The target was 2'-deoxynucleoside 5'-phosphate N-hydrolase 1 from the PVC group.

Target sequence: MRFFLAGIMQGSNRGDTLEEQDYRGQLTKLLNEYFQGSEIYDPLQGNEGSLGYNDETARATFVGHNQMCREVDVVVAYVPEASMGTAIEIWEAYSHGKVVISISPLARNWVIRLCSHYVCEDLAAFEAALSSQQIQQTISEQLT

Starting nanobody, numbered sequentially rather than by an antibody scheme: EVQLVESGGGLVQAGGSLRLSCVASGIIVEEHTMAWYRQPPGNERDWVATIQGSFKLEADSVKGRFTVSRDNAKNTLYLQMNSLEPEDTATYYCWDEKNQIWGQGTLVTVSS

Modelled complex:
Amino acid sequence: MRFFLAGIMQGSNRGDTLEEQDYRGQLTKLLNEYFQGSEIYDPLQGNEGSLGYNDETARATFVGHNQMCREVDVVVAYVPEASMGTAIEIWEAYSHGKVVISISPLARNWVIRLCSHYVCEDLAAFEAALSSQQIQQTISEQLT
Amino acid sequence: EVQLVESGGGLVQAGGSLRLSCVASGIIVEEHTMAWYRQPPGNERDWVATIQGSFKLEADSVKGRFTVSRDNAKNTLYLQMNSLEPEDTATYYCWDEKNQIWGQGTLVTVSS
């Protein structure tokens, strides 16, 4: 099963603090634990300097990531605050029939609410939903 | 110092196959996110395939026909292209995402 970890690659206000960067490692660990043989793409890996990209590189990265969201099985979106880039990735997955699991306190935001198949408030809630099989059930129901 | 050199392009009949290679120097390909893009004549570059660790993904337009892979011992990225169609005609580029480096490209022309 192929996962794309959508989320803020650059913080509009420095969302790239050490603690916030650790969420991708936590997600990778959880997905590997609960989905044996999963393949996980982390768009932040190797793109830490993306704010400094020239337009050609930025375009290649942006278009490539959006197209990948159309082709993976599941997008796991970490959205602690609103992000236009993440919203586009969610839409690309949702509109192409892919599963979207959002981790966000923004439960009333239309992108989060209407384009997610499951919404967790935070990483702890995501882990609990994995351990109770709710995430797995959501994925199974959408892919069948 | 970081260089990506594509090869294996050329003229091929529709239904044929080609294998593109991207030999890297100055990096260890296994440790990087690597990708193939293509630029059809008169168009923008389009994503074709990405490899990151064990993660592999090909674009829907080439799924089942193209396969991305790498040979860690040769530090080389590959694109196996089968069942080629005229719409696959493009310059194919290797991309190292971490260093933001493109290769020079290799032209693939598919004739009917």

Every structure and outcome here came from computational prediction, not from experiment.

The first design carried p.Thr33Ser in the binder's CDR1, where threonine rested against target Tyr41. The edit was predicted to improve binding and was kept. Serine only grazed Tyr41, but hydrogen bonds appeared from the binder's Lys56 backbone to target Glu39 and from binder Gln100 to target Tyr53. A smaller side chain may have let the nanobody settle more favorably.

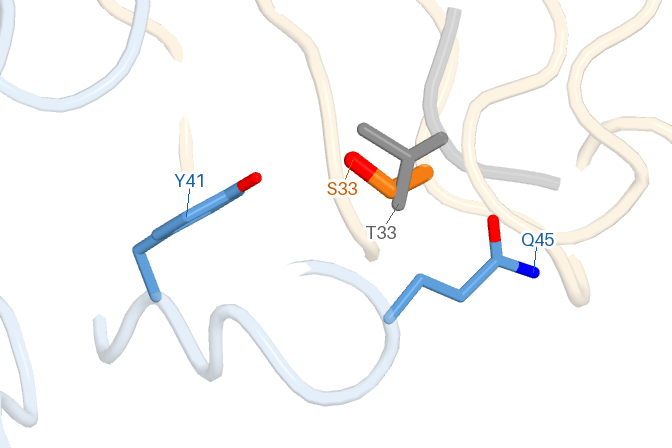
The edit p.Thr33Ser near target Tyr41 and Gln45, with the old side chain gray, the new one orange and target residues blue. These views use one predicted model apiece and draw its polar contacts as dashes; only those that persist from model to model count as bonds in the text.

Next came p.Phe55Ala in CDR2, where the phenyl ring lay among target Arg2, Glu39, Ile40, Tyr41, Met68 and Val72. The modelled interaction got much weaker. Alanine reached only Glu39 and Ile40, probably leaving much of this partly hydrophobic patch uncovered.

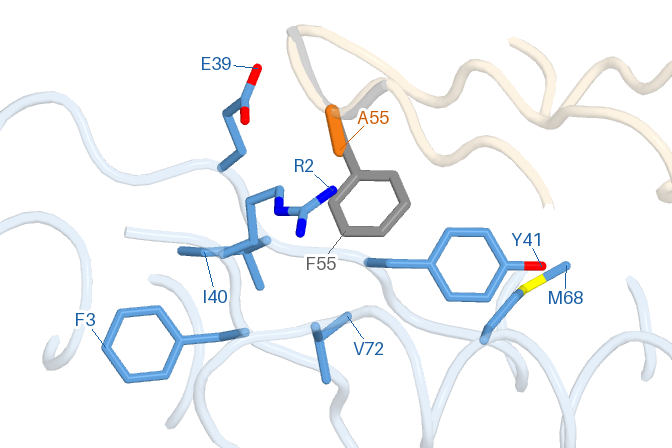
The edit p.Phe55Ala among target Ile40, Tyr41, Met68 and Val72.

The edit p.Leu57Asp replaced a CDR2 leucine that touched target Arg2, Met68 and Glu71. It was predicted to destabilize the complex greatly. Aspartate formed a salt bridge with Arg2, but it lost Met68 and put a negative charge beside Glu71, costs that likely outweighed the new ion pair.

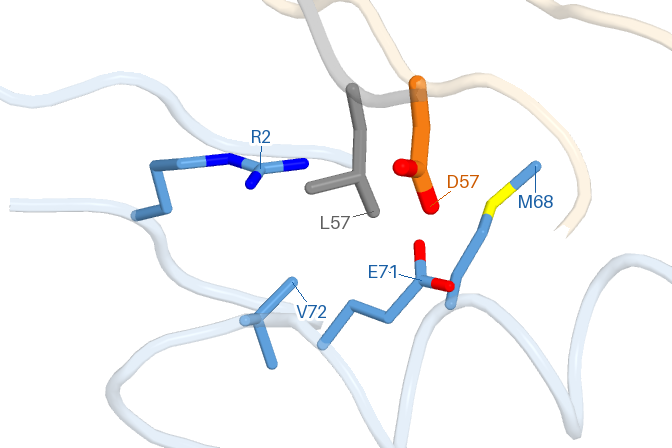
The edit p.Leu57Asp beside target Arg2, Met68 and Glu71.

Another design combined p.Phe55Tyr and p.Lys56Gln in CDR2. Phe55 covered the patch around target Tyr41, and the Lys56 backbone bonded to target Glu39. Predicted binding was severely impaired. Tyr55 made its own backbone bond to Glu39 but lost target Ile40, Met68 and Val72, while Gln56 had no lasting contact. The hydroxyl may have suited those nonpolar residues poorly, though neither edit was tested alone.

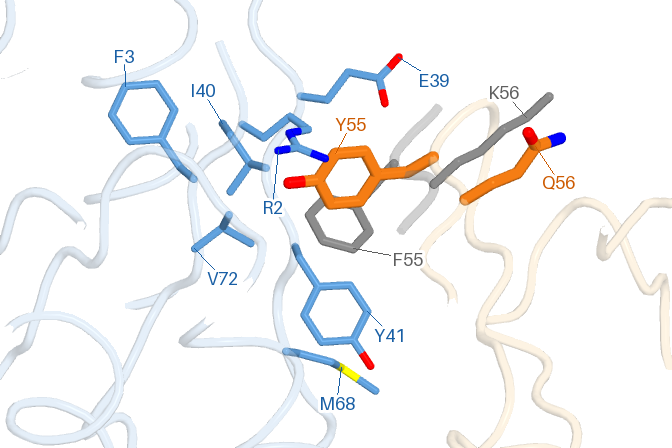
The edits p.Phe55Tyr and p.Lys56Gln near target Glu39, Tyr41 and Met68.

Also in CDR2, p.Ser54Asn was paired with p.Leu57Met. Serine had only brushed target Ser38 and Glu39, while leucine lay against target Arg2, Met68 and Glu71. The pair was predicted to stabilize the complex, and both edits joined Ser33 in the best design so far. Asn54 hydrogen-bonded to the Ser38 backbone and leaned on Glu39, and Met57 contacted Met68, Glu71 and target Val72. Longer polar reach, a more flexible hydrophobic chain, or both could have helped.

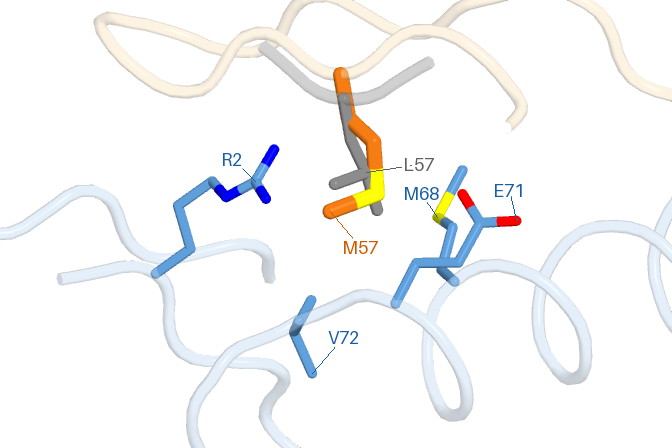
The edit p.Leu57Met beside target Met68, Glu71 and Val72.

With p.Phe55Gly, the binder gave up the side chain then touching target Arg2, Glu39, Ile40, Tyr41 and Val72. The modelled interaction became far weaker. No reliable binding arrangement emerged, plausibly because the ring had anchored CDR2 and glycine also loosened the loop.

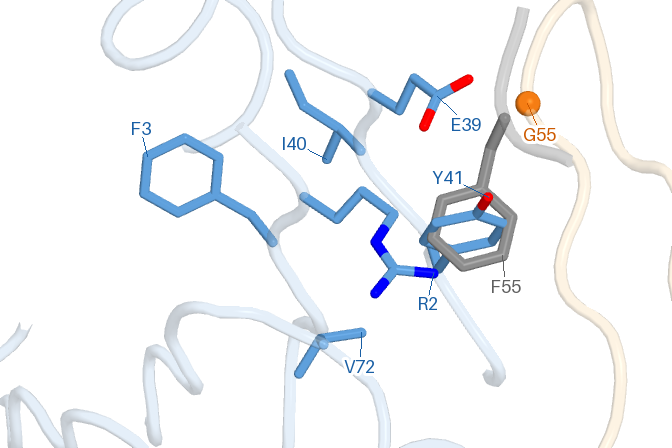
The edit p.Phe55Gly with target Glu39, Ile40, Tyr41 and Val72.

Back in CDR1, p.Ser33Asn enlarged the serine that scarcely reached target Tyr41. This was predicted to impair binding. Asparagine pressed on Tyr41 and bonded to the backbone of target Asp42, but the bond between binder Lys56 and target Glu39 disappeared. It had been absent with threonine too, suggesting that bulk here disturbed the seating of CDR2.

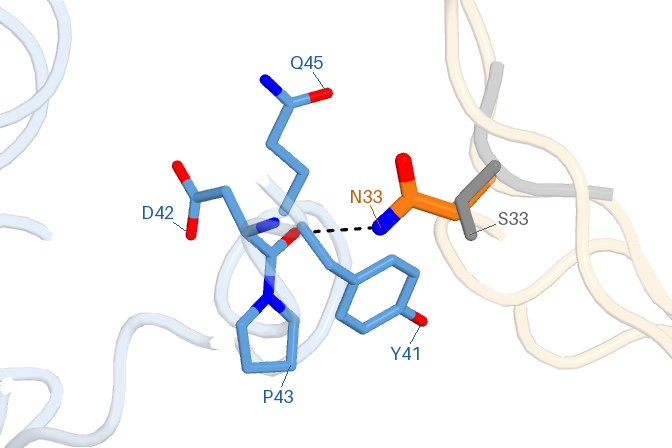
The edit p.Ser33Asn near target Tyr41 and Asp42.

The following design joined p.Glu31Lys in CDR1 with p.Met57Asn in CDR2. Glu31 had skimmed target Gln45, and Met57 had rested on target Met68, Glu71 and Val72. A large destabilization of the complex was predicted. Lys31 found no stable partner, and Asn57 traded the methionine's packing for a hydrogen bond to target Arg2. As with aspartate, polarity at position 57 was a likely cost, although the charge reversal may have contributed.

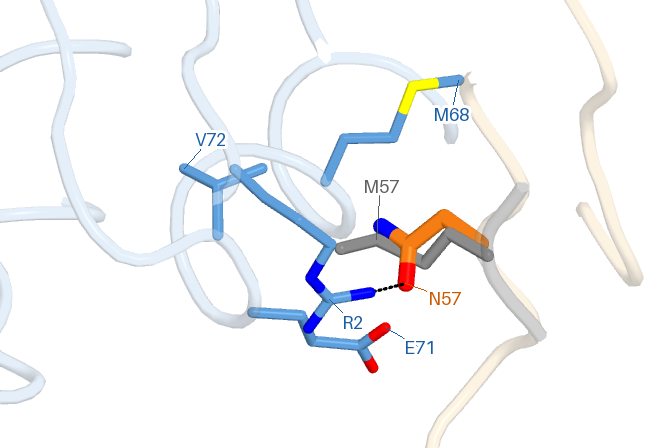
The edit p.Met57Asn beside target Arg2, Met68 and Val72.

The edits p.Gln52Thr and p.Glu97Ser altered two polar residues. Gln52 in CDR2 touched target Tyr41 and hydrogen-bonded to the target's Gln45 and Asp42 backbone. Glu97 in CDR3 bonded to target Tyr41 and His65 and lay against Pro43. The modelled interaction got much weaker. The binder could not be placed with confidence, so it remained a guess that the shorter side chains fell short of their partners.

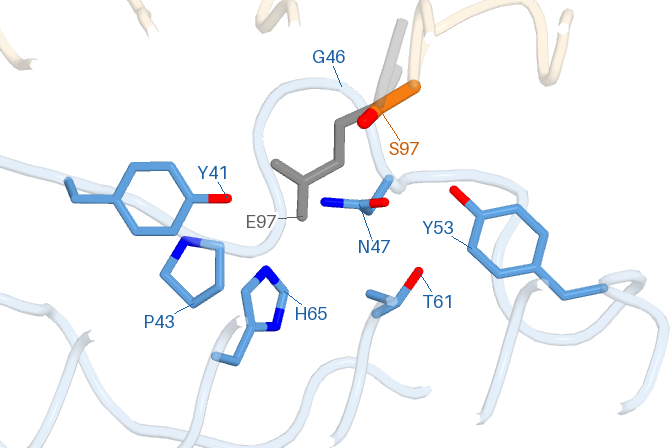
The edit p.Glu97Ser with target Tyr41, Pro43 and His65.

At the end of CDR2, p.Ala59Leu replaced an alanine in marginal contact with target Glu71. The edit was predicted to destabilize the complex. Leucine merely brushed target Gln67 and Glu71, and binder Gln52 lost its hydrogen bond to target Gln45. The local contacts offered no clear explanation.

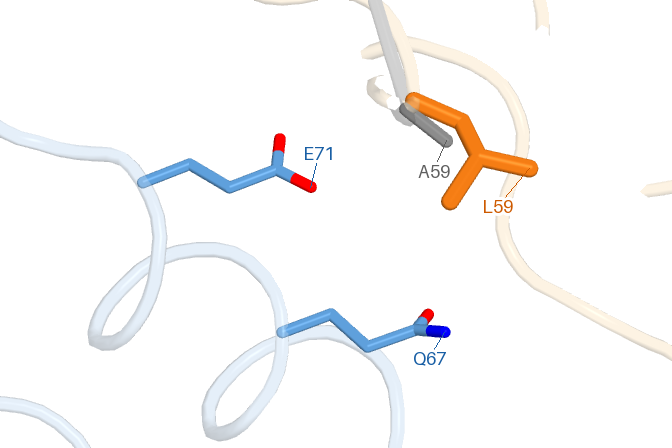
The edit p.Ala59Leu near target Gln67 and Glu71.

In CDR3, p.Glu97Pro removed the glutamate that bonded to target Tyr41 and His65 and touched Pro43. The modelled interaction got stronger, and proline was carried forward. It nestled against target Gly46 and Asn47, while binder Lys98 gained a backbone-to-backbone hydrogen bond with Gly46 and binder Trp95 met target Tyr53. Proline restricts the backbone, so it may have held CDR3 in a shape matching this target loop.

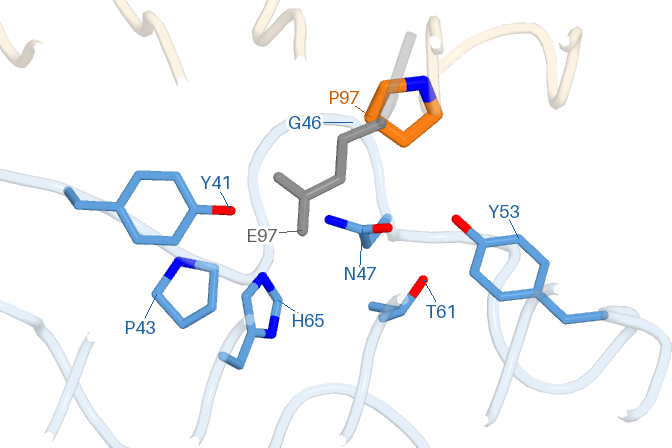
The edit p.Glu97Pro among target Tyr41, Gly46, Asn47 and His65.

That proline, seated on target Gly46 and Asn47, was then exchanged through p.Pro97Gly. Predicted binding was sharply impaired relative to the best design so far. Glycine made a backbone hydrogen bond to target Tyr53 but lost the packing, consistent with a benefit from proline's ring and rigidity.

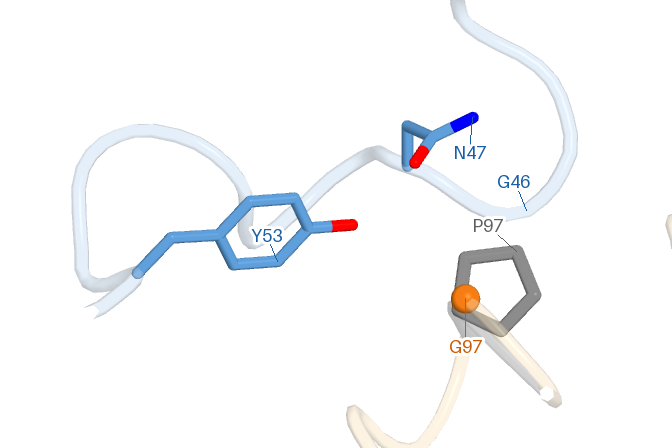
The edit p.Pro97Gly near target Gly46, Asn47 and Tyr53.

The edit p.Glu31Asp shortened the CDR1 glutamate that lightly touched target Gln45. The modelled interaction was essentially unchanged, and the edit was not adopted. Aspartate kept the same charge and the same faint contact, so the target probably saw little difference.

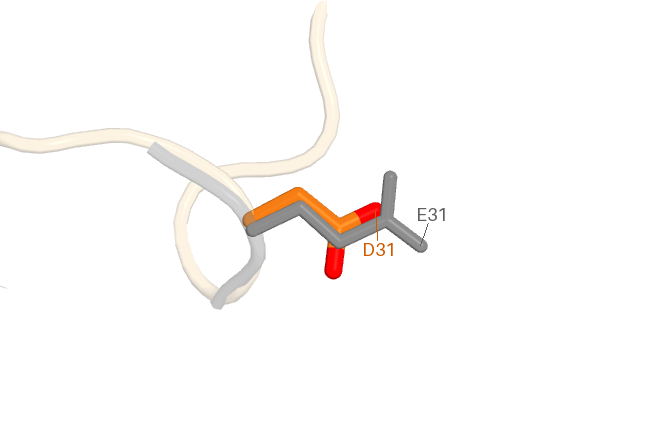
The edit p.Glu31Asp, with no target residue near enough to be drawn.

In the next design, p.Thr50Ala accompanied p.Pro97Lys. Thr50 in CDR2 lay against target Tyr41 and Met68, and Pro97 against target Gly46 and Asn47. Together the edits were predicted to impair binding. Ala50 hardly reached Met68. Lys97 touched Asn47 and formed hydrogen bonds with target Tyr41, Pro43 and Tyr53, yet the binder's Trp95 and Lys98 contacts gained with proline vanished. Lost fit at either site may have outweighed the new bonds.

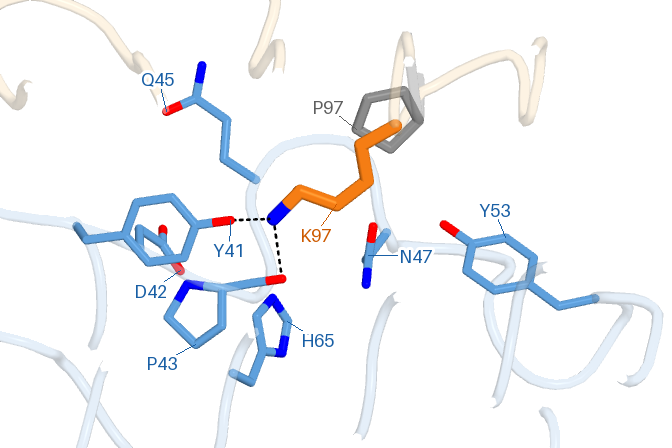
The edit p.Pro97Lys among target Tyr41, Pro43, Asn47 and Tyr53.

The pair p.Phe55Ala and p.Pro97Leu replaced both the ring on the target's Tyr41 patch and the proline on its Gly46 loop. The complex was predicted to be greatly destabilized. There was no dependable pose to inspect. Alanine at position 55 had already been very costly alone, so leucine's share was unclear.

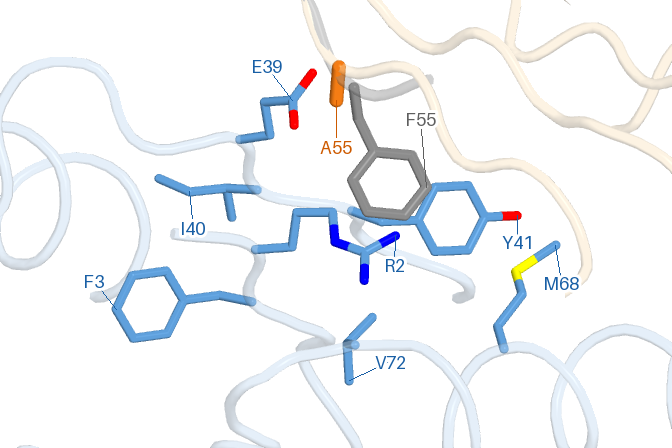
The edit p.Phe55Ala with target Arg2, Tyr41, Met68 and Val72.

Another design coupled p.Gln52Thr with the reversion p.Pro97Glu. Gln52 touched target Tyr41, Asp42 and Gln45 and bonded to the Asp42 backbone, while Pro97 met target Gly46 and Asn47. The modelled interaction weakened greatly. Glu97 bonded to target Tyr41, Asn47 and His65, but Thr52 kept only Tyr41, and binder Asn54 and Phe55 lost some packing. The drop exceeded the earlier gain from proline, suggesting that losing glutamine also mattered.

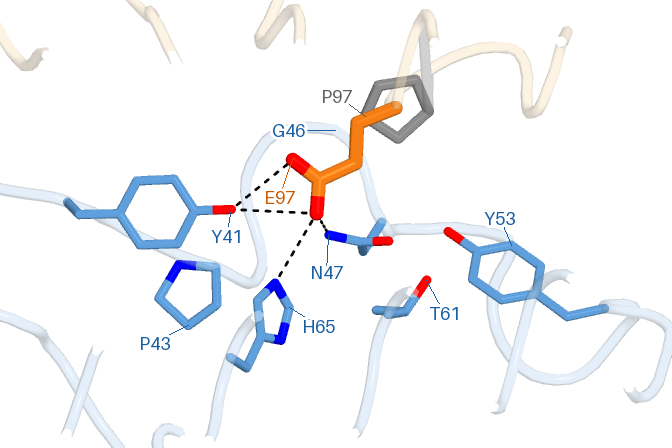
The edit p.Pro97Glu near target Tyr41, Asn47 and His65.

With p.Phe55Asn, a small amide replaced the ring spanning target Arg2, Glu39, Ile40, Tyr41, Met68 and Val72. This was predicted to impair binding severely. Asn55 touched Glu39 and bonded to the Ile40 backbone, while binder Asn54 lost its hold on target Ser38 and Glu39. A hydrogen bond apparently could not substitute for broad nonpolar contact.

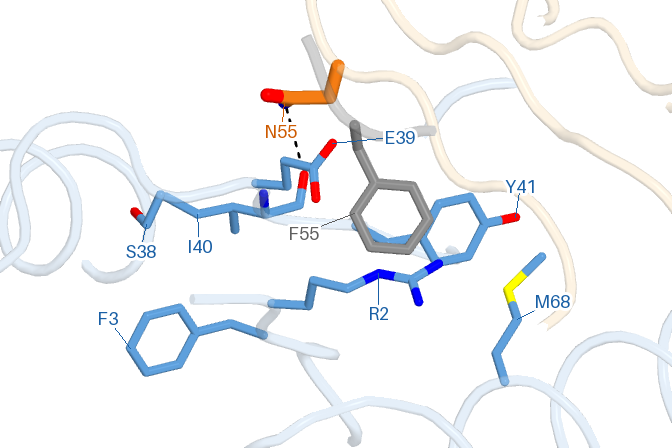
The edit p.Phe55Asn beside target Ser38, Glu39 and Ile40.

The edit p.Phe55Leu put an aliphatic side chain in place of the same ring on the same patch. The modelled interaction got weaker, though less so than with asparagine. Leucine retained target Arg2, Glu39 and Tyr41 but missed Ile40, Met68 and Val72, and binder Asn54 again lost its contacts. Hydrophobicity seemed to compensate only partly for the ring's size and shape.

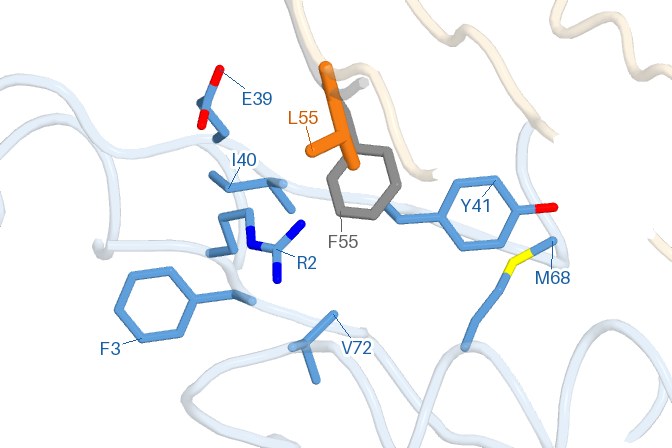
The edit p.Phe55Leu among target Arg2, Glu39, Tyr41 and Met68.

The best design overall carried p.Thr33Ser, p.Ser54Asn, p.Leu57Met and p.Glu97Pro. It was predicted to bind far better than the starting nanobody, with a confidently modelled interface.

Final sequence: EVQLVESGGGLVQAGGSLRLSCVASGIIVEEHSMAWYRQPPGNERDWVATIQGNFKMEADSVKGRFTVSRDNAKNTLYLQMNSLEPEDTATYYCWDPKNQIWGQGTLVTVSS

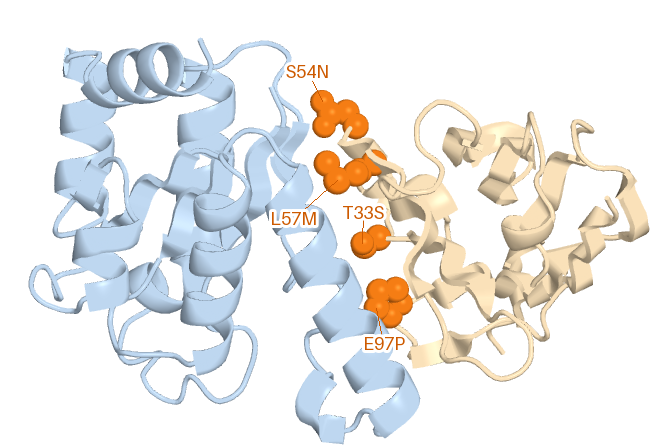
The whole final complex, with the target pale blue, the binder pale orange and side chains that differ from the start as orange spheres.

For this target, the predictions favored a binder anchored through CDR2. Position 55 did best with phenylalanine across the patch formed by target Ile40, Tyr41, Met68 and Val72. Position 57 suited a hydrophobic side chain beside target Met68, with methionine favored in combination with Asn54, and position 52 appeared to need glutamine's reach to the target's Asp42 backbone. Elsewhere, the models preferred a small serine at position 33 and a rigid proline at position 97 against target Gly46 and Asn47. Binder framework residues Tyr37, Glu44, Arg45, Trp47 and Trp102 lined the target's helical surface from Glu56 to Met68, but were never varied.

The predictions argued against smaller or more polar residues at position 55, polarity at 57 (including an acid beside target Glu71), added bulk at 33 or 59, and glycine at 97. New hydrogen bonds and salt bridges generally did not repay the loss of close packing in these models.